Designing a small binder for an NTF2 family protein

This site posed a mixed chemical problem. Aromatic and aliphatic side chains of the target, including W48, Y85, F89, W119 and I121, lay among charged ones such as R71, D75, D88 and E148, so a binder had to cover greasy surface while accommodating polar neighbours.

The target was a nuclear transport factor 2 family protein from Bacteroidota, possibly one domain of it: MRYNILTQIFVGYLLIIATSCNSGERSIDKDRMHTEVVQAMDGMVMAWNDQKLEEALSYYWNSPDLVWINRTGVDKGYQPIFDAYLQDFQDRSKMGTYTYKLLHEEVLGSNAVFTTIEWKITMAEDTIGGVSSFIWKKIDGRWVITKEHAS

The starting design was a 65-residue minibinder: MRLDGSLDALILYARRNYSSSARVTVRDRSGRERSMPLSEALRRYRAGEFTREAVREALRAFLAQ

Predicted structure:
Amino acid sequence: MRYNILTQIFVGYLLIIATSCNSGERSIDKDRMHTEVVQAMDGMVMAWNDQKLEEALSYYWNSPDLVWINRTGVDKGYQPIFDAYLQDFQDRSKMGTYTYKLLHEEVLGSNAVFTTIEWKITMAEDTIGGVSSFIWKKIDGRWVITKEHAS
Amino acid sequence: MRLDGSLDALILYARRNYSSSARVTVRDRSGRERSMPLSEALRRYRAGEFTREAVREALRAFLAQ
């Protein structure tokens, strides 16, 4: 091909950009992904604290494949898990105030982040708390929780 | 695990940390103890079939295990 020099330069330029992007993007992707996931988590907690239950629950993956692991087993599916929350908190004033401390965070891939939090929900006379681990995934441009292990 | 908390606190704690199918024992208004899934107990409580005291005691016993 008499355009081999131009083709080689173009391919080499793309390779250099891809290699530089991959190296810099891995570092930048981690920082950006950390920021975006923390922003999503803060958004979920703010919605809860504003008593916007449906908005808070929208940070979970709306799919029958959503997984919630707990002390007695595994519950599956957005609808059956959160229909119960909607029933329990028909009076939104009973939701309490949600706070958390990030204990651990690990980027698992280009669209997945593992987080562990210590959470507290302060109600009128009570505070409850525990530890939850989450698998966050970016689905349709949004970070959502696809799996939670609550304890 | 707070066992002396309000009913609302016990319900939310149970929801987050236990399966909806976990079995609880609730005393009905006739005094009979009934074993049922957590989700059913809470649904029937919302329907007025159990007193607040009965559900609170049921959740306290359940969470103490």
């Amino acid at each position: 091909m008499r355009y081999n020099i131009l083709t080689q330069i173009f391919v080499g330029y793309l390779l250099i950009i891809a290699t530089s992007c991959n190296s810099g993007e891995r570092s930048i992707d981690k920082d950006r992904m950390h920021t975006e996931v923390v922003q999503a988590m803060d958004g979920m907690v703010m919605a809860w604290n504003d008593q916007k239950l449906e908005e808070a629950l929208s940070y979970y993956w709306n799919s029958p494949d959503l997984v919630w692991i707990n002390r007695t087993g595994v519950d599956k599916g957005y609808q059956p898990i959160f229909d119960a929350y909607l029933q329990d908190f028909q009076d939104r004033s009973k939701m309490g105030t949600y706070t958390y401390k990030l204990l651990h965070e690990e980027v698992l891939g280009s669209n997945a982040v593992f987080t562990t939090i210590e959470w507290k929900i302060t109600m009128a006379e009570d505070t409850i708390g525990g530890v939850s681990s989450f698998i966050w995934k970016k689905i349709d441009g949004r970070w959502v929780i696809t799996k939670e292990h609550a304890s | 695990m707070r066992l002396d908390g309000s009913l609302d606190a016990l319900i939310l704690y149970a929801r987050r940390n236990y399966s909806s199918s976990a079995r609880v024992t609730v005393r009905d208004r006739s005094g009979r103890e009934r074993s049922m899934p957590l989700s059913e107990a809470l649904r029937r409580y919302r329907a007025g079939e159990f007193t607040r005291e009965a559900v609170r005691e049921a959740l306290r016993a359940f969470l103490a295990q």

Its first helix and the following loop made most of the contacts. All structures and binding effects here came from computation rather than experiment.

In round 1, R16→H was predicted to diminish binding. From the binder's first helix, R16 had lain against the target's W68 and W119, hydrogen-bonded to W68 and S132, and formed a salt bridge with E148. The histidine variant could not be placed reliably; plausibly the short, polar ring gave up those bonds without offering much in exchange. R16 stayed.

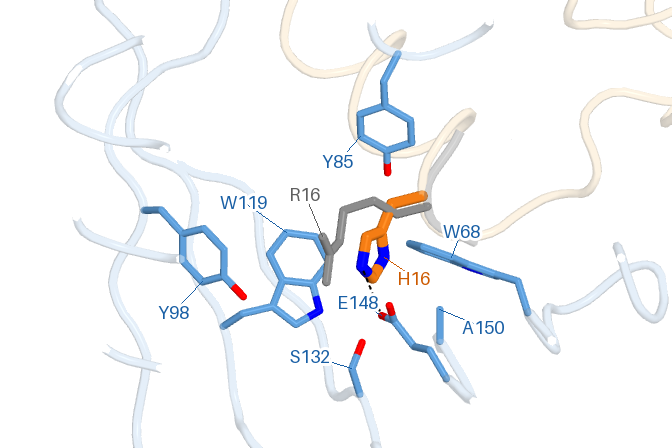
R16→H near the target's W68, W119, S132 and E148, with the old side chain gray, the new one orange and target residues blue. These views use one predicted model apiece and draw its polar contacts as dashes; a bond that most other predictions lack is treated as absent in the text.

Round 2 tried N17→F, and predicted binding was stronger. The neighbouring helical residue, N17, had touched the target's S151 and hydrogen-bonded to its backbone. Phenylalanine kept a backbone-to-backbone bond with the target's R71 and spread across R71, W119, G130, A150 and S151. Burying this surface apparently outweighed the hydrogen bonds lost here and at binder residues 16 and 18. F17 was carried forward.

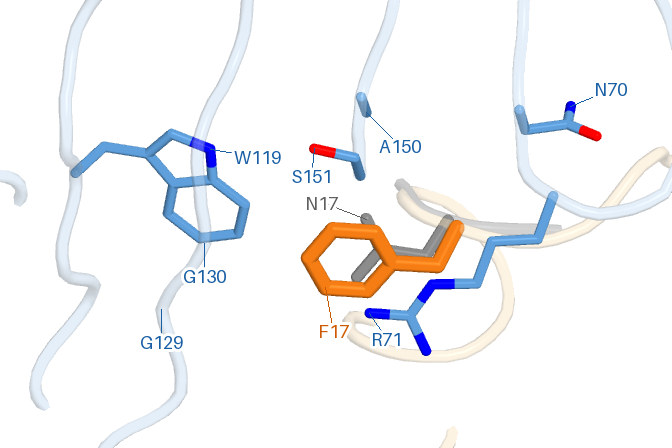
N17→F beside the target's R71, W119, G130, A150 and S151.

R46→Q, in round 3, left predicted binding about the same. On the binder's second helix, R46 had rested against the target's D88 and bonded to its backbone, whereas glutamine leaned on Q87. One peripheral contact seemed as good as another, and R46 remained.

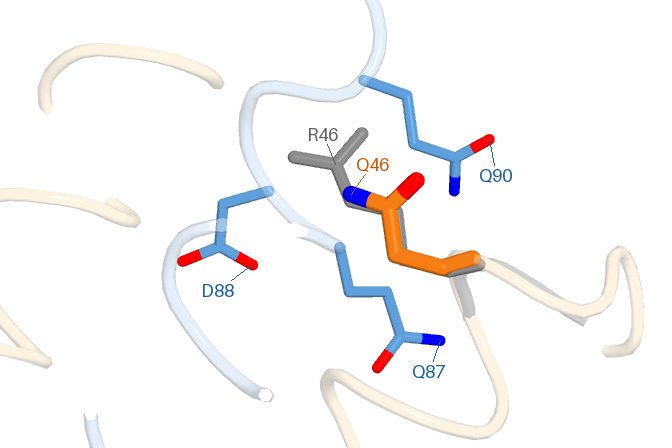
R46→Q with the target's Q87, D88 and Q90.

Round 4's Y18→R was expected to hurt badly. In the loop after the first helix, the binder's Y18 had lain against the target's R71 and T72. Arginine gave no dependable pose, perhaps because it replaced a flat ring with a positive charge beside the already positive R71. It was discarded.

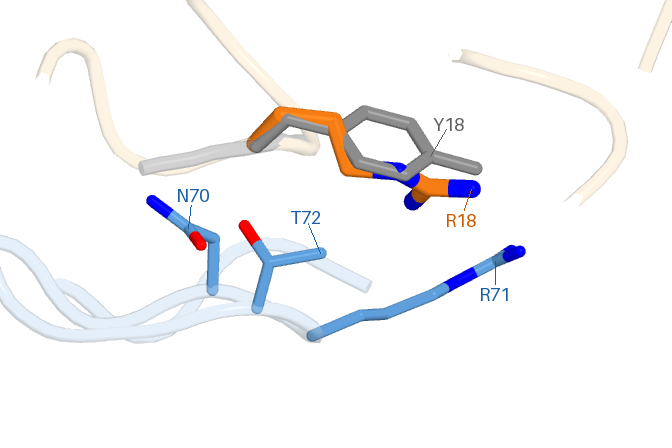
Y18→R next to the target's N70, R71 and T72.

In round 5, R16→F was predicted to boost binding greatly. Arginine's contacts with the target's W68 and E148 disappeared, and the new ring nestled among W48, Y85, W119 and I121. The binder's R15 also gained contact with Y85 and F89, although a few other contacts lapsed. Filling a hydrophobic pocket was apparently worth more than the salt bridge, something the smaller, more polar histidine presumably could not achieve. F16 joined F17 in the best design so far.

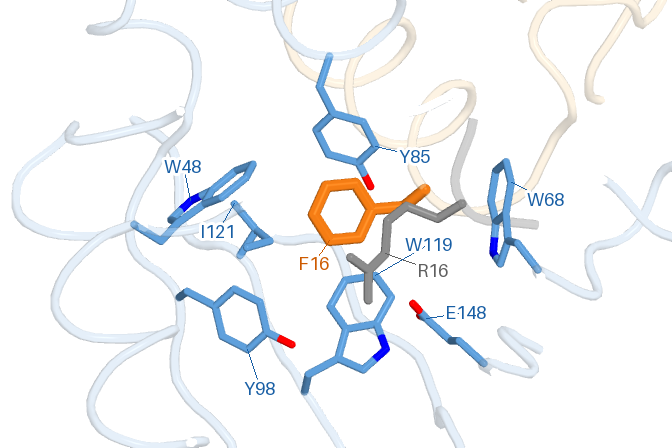
R16→F among the target's W48, W68, Y85, W119, I121 and E148.

With Y18→F in round 6, predicted binding was weaker. Tyrosine now touched only the target's R71, while phenylalanine touched both R71 and T72, so the contacts did not explain the loss. The hydroxyl seemed to matter despite making no modelled hydrogen bond at this stage, and Y18 was kept.

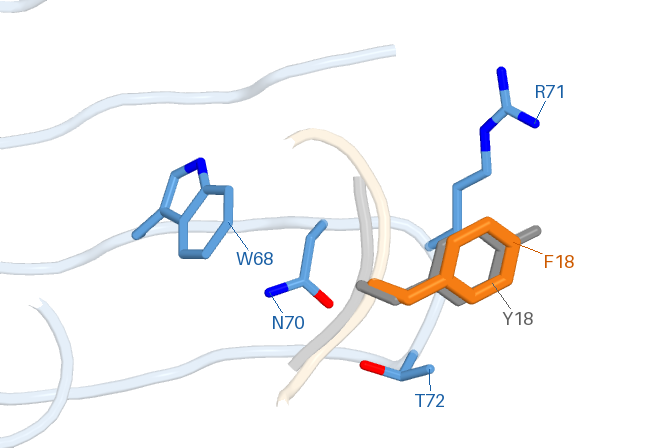
Y18→F alongside the target's R71 and T72.

Round 7 made Q65→A, with essentially no effect on predicted binding. Neither side chain, at the binder's C-terminus, made lasting contact with the target. The change was not adopted.

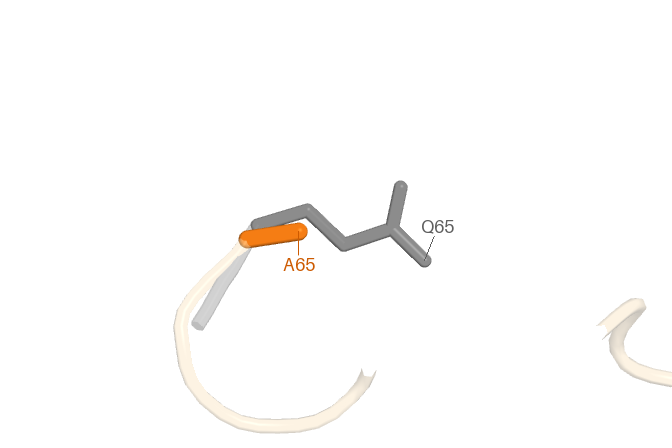
Q65→A, with no target residue near enough to be drawn.

Round 8 repeated R46→Q in the newer background, and predicted binding hardly moved. Here the binder's arginine had formed a salt bridge with the target's D88 and bonded to the backbone of Q87. Glutamine kept the latter bond and added one to Q90, which may have offset the lost charge pair. R46 stayed.

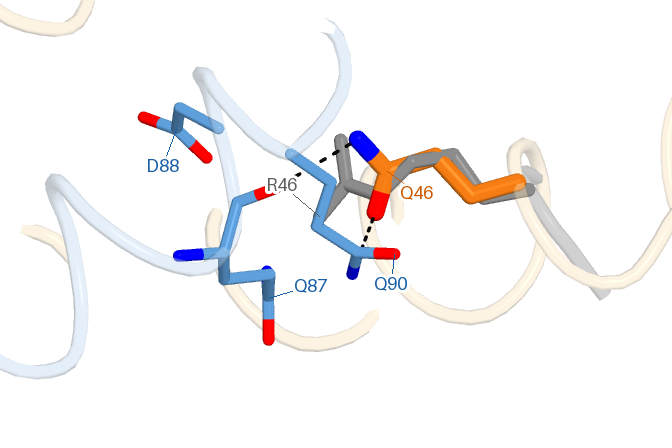
R46→Q near the target's Q87, D88 and Q90.

Y18→L, in round 9, was predicted to diminish binding sharply. Leucine lost tyrosine's contact with the target's R71 and only grazed N70, T72 and D75. New contacts from the binder's I11 and F62 did not make up for it. A branched side chain probably could not match a ring's flat face against arginine, and the change was dropped.

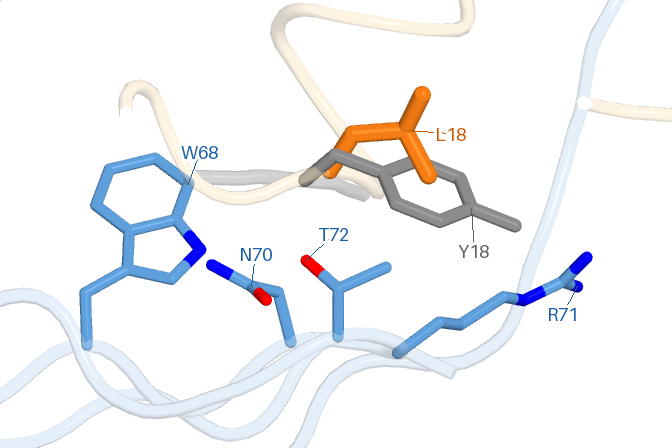
Y18→L beside the target's N70, R71 and T72.

Round 10 introduced L12→K, and predicted binding was much weaker. The binder's L12, on the first helix, had sat among the target's F89, I121, M123 and I128. No trustworthy pose emerged with lysine, whose charge would likely be costly to bury there. Leucine was retained.

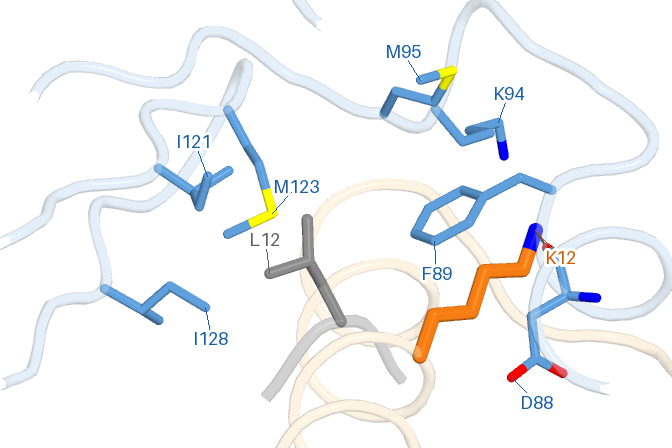
L12→K among the target's F89, I121, M123 and I128.

In round 11, L12→F was expected to hurt severely. Phenylalanine offered hydrophobic surface to the same target cluster, yet this variant also lacked a reliable pose. Taken with lysine, it suggested that the pocket needed leucine's size and shape as well as its greasiness. L12 stayed.

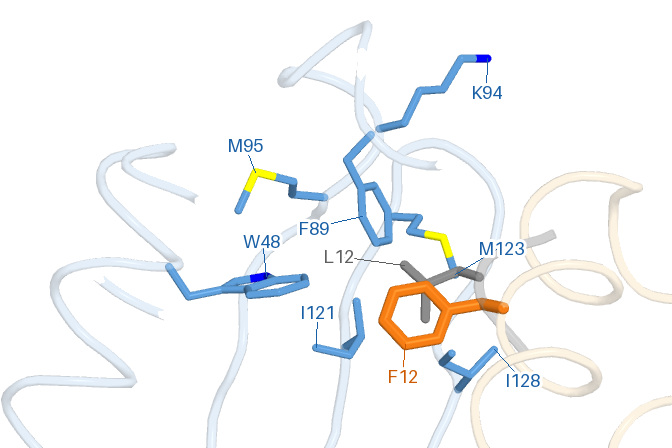
L12→F with the target's W48, F89, I121, M123 and I128.

Round 12's Y18→E was predicted to diminish binding greatly. A carboxylate might in principle have paired with the target's R71, where tyrosine had rested, but the complex could not be modelled with confidence. Since either charge fared poorly, loss of the ring seemed the likelier cause. The change was set aside.

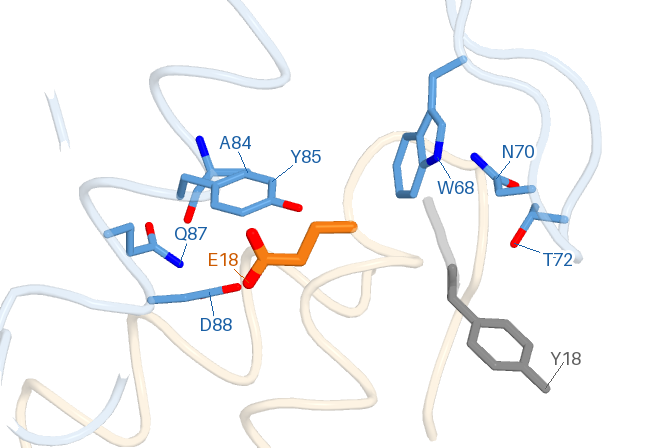
Y18→E, with the variant laid onto the earlier design's pose, near the target's N70, T72 and Y85.

S20→P, in round 13, was expected to help a great deal. Serine, in the same binder loop, had only brushed the target's A84, whereas proline settled against it. The binder's I11 gained contact with D88, while its R15 and R46 stopped leaning on F89 and Q87, respectively. Proline restricts the backbone, so it may have held the loop in a suitable shape while adding nonpolar contact. P20 entered the best design so far.

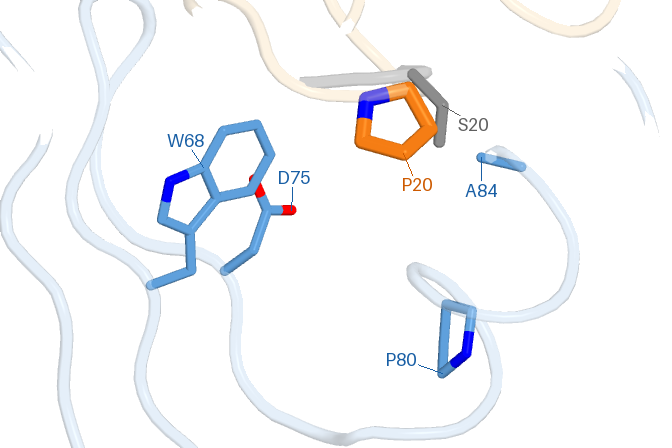
S20→P near the target's D75, P80 and A84.

Round 14 tried F16→W, and predicted binding was weaker. Tryptophan kept phenylalanine's target partners, W48, Y85, W119 and I121, and reached Y98 too. Contacts shifted elsewhere, however, with the binder's I11 leaving D88 and its F17 leaving G130. The larger ring may have overfilled the pocket and nudged the helix. F16 remained.

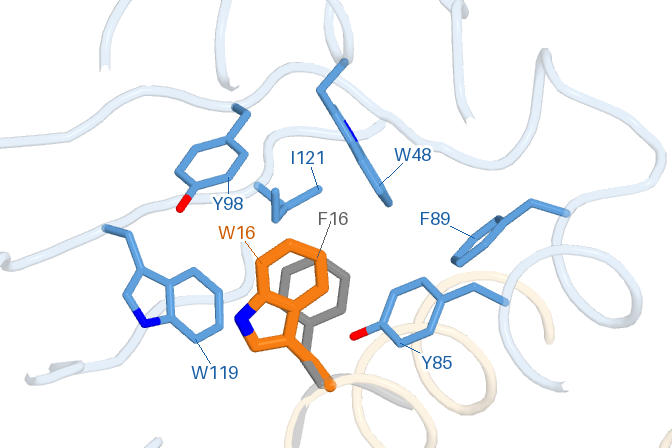
F16→W among the target's W48, Y85, Y98, W119 and I121.

In round 15, R15→Y was predicted to diminish binding substantially. From the first helix, the binder's R15 had lain along the target's A84 and Y85 and formed a salt bridge with D88. Tyrosine touched all of these plus F89, and made hydrogen bonds, but the charge pair was gone. The binder's I11, P20 and S39 also lost contacts. A flexible cation apparently suited this spot better than a rigid ring, so R15 was kept.

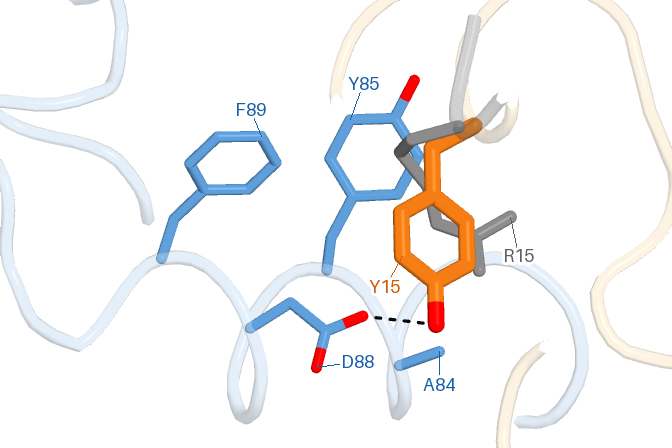
R15→Y with the target's A84, Y85, D88 and F89.

F17→L, in round 16, left predicted binding roughly unchanged. Leucine preserved the backbone bond to the target's R71 and the packing against R71, W119 and S151, exchanging G130 for A150. Hydrophobic bulk, rather than aromaticity, seemed to be what counted here. F17 stayed.

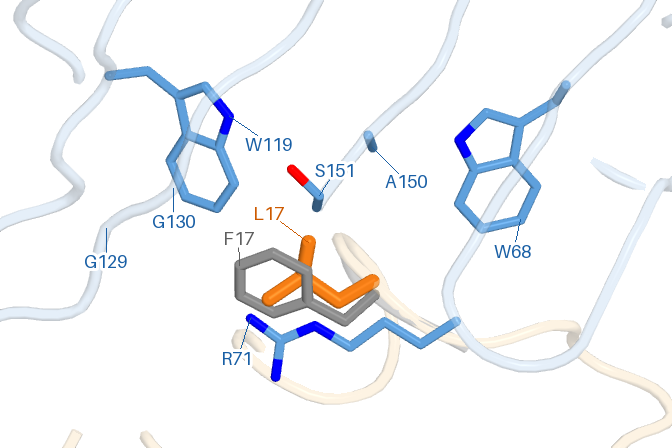
F17→L beside the target's R71, W119, G130, A150 and S151.

The best design overall carried R16→F/N17→F/S20→P. Its predicted binding was much stronger than that of the start, and its interface was modelled with confidence.

Its sequence was: MRLDGSLDALILYARFFYSPSARVTVRDRSGRERSMPLSEALRRYRAGEFTREAVREALRAFLAQ

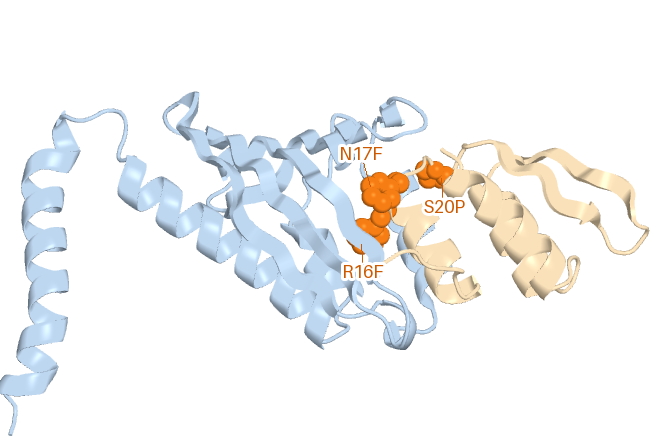
The whole final complex, with the target pale blue, the binder pale orange and the side chains that differ from the start as orange spheres.

The predictions favored a binder whose first helix presented well-fitted hydrophobic side chains: leucine at 12 against the target's F89, I121, M123 and I128; phenylalanine at 16 among W48, Y85, W119 and I121; and phenylalanine or leucine at 17 against R71, W119 and S151. Around these, they favored arginine at 15 to pair with the target's D88, tyrosine at 18 against R71, and proline at 20 against A84. Binder positions 46 and 65 tolerated the changes tried. The things to avoid were charge or extra bulk at 12, polar or oversized side chains at 16, giving up the salt bridge at 15 for a ring, and above all losing the aromatic ring at 18.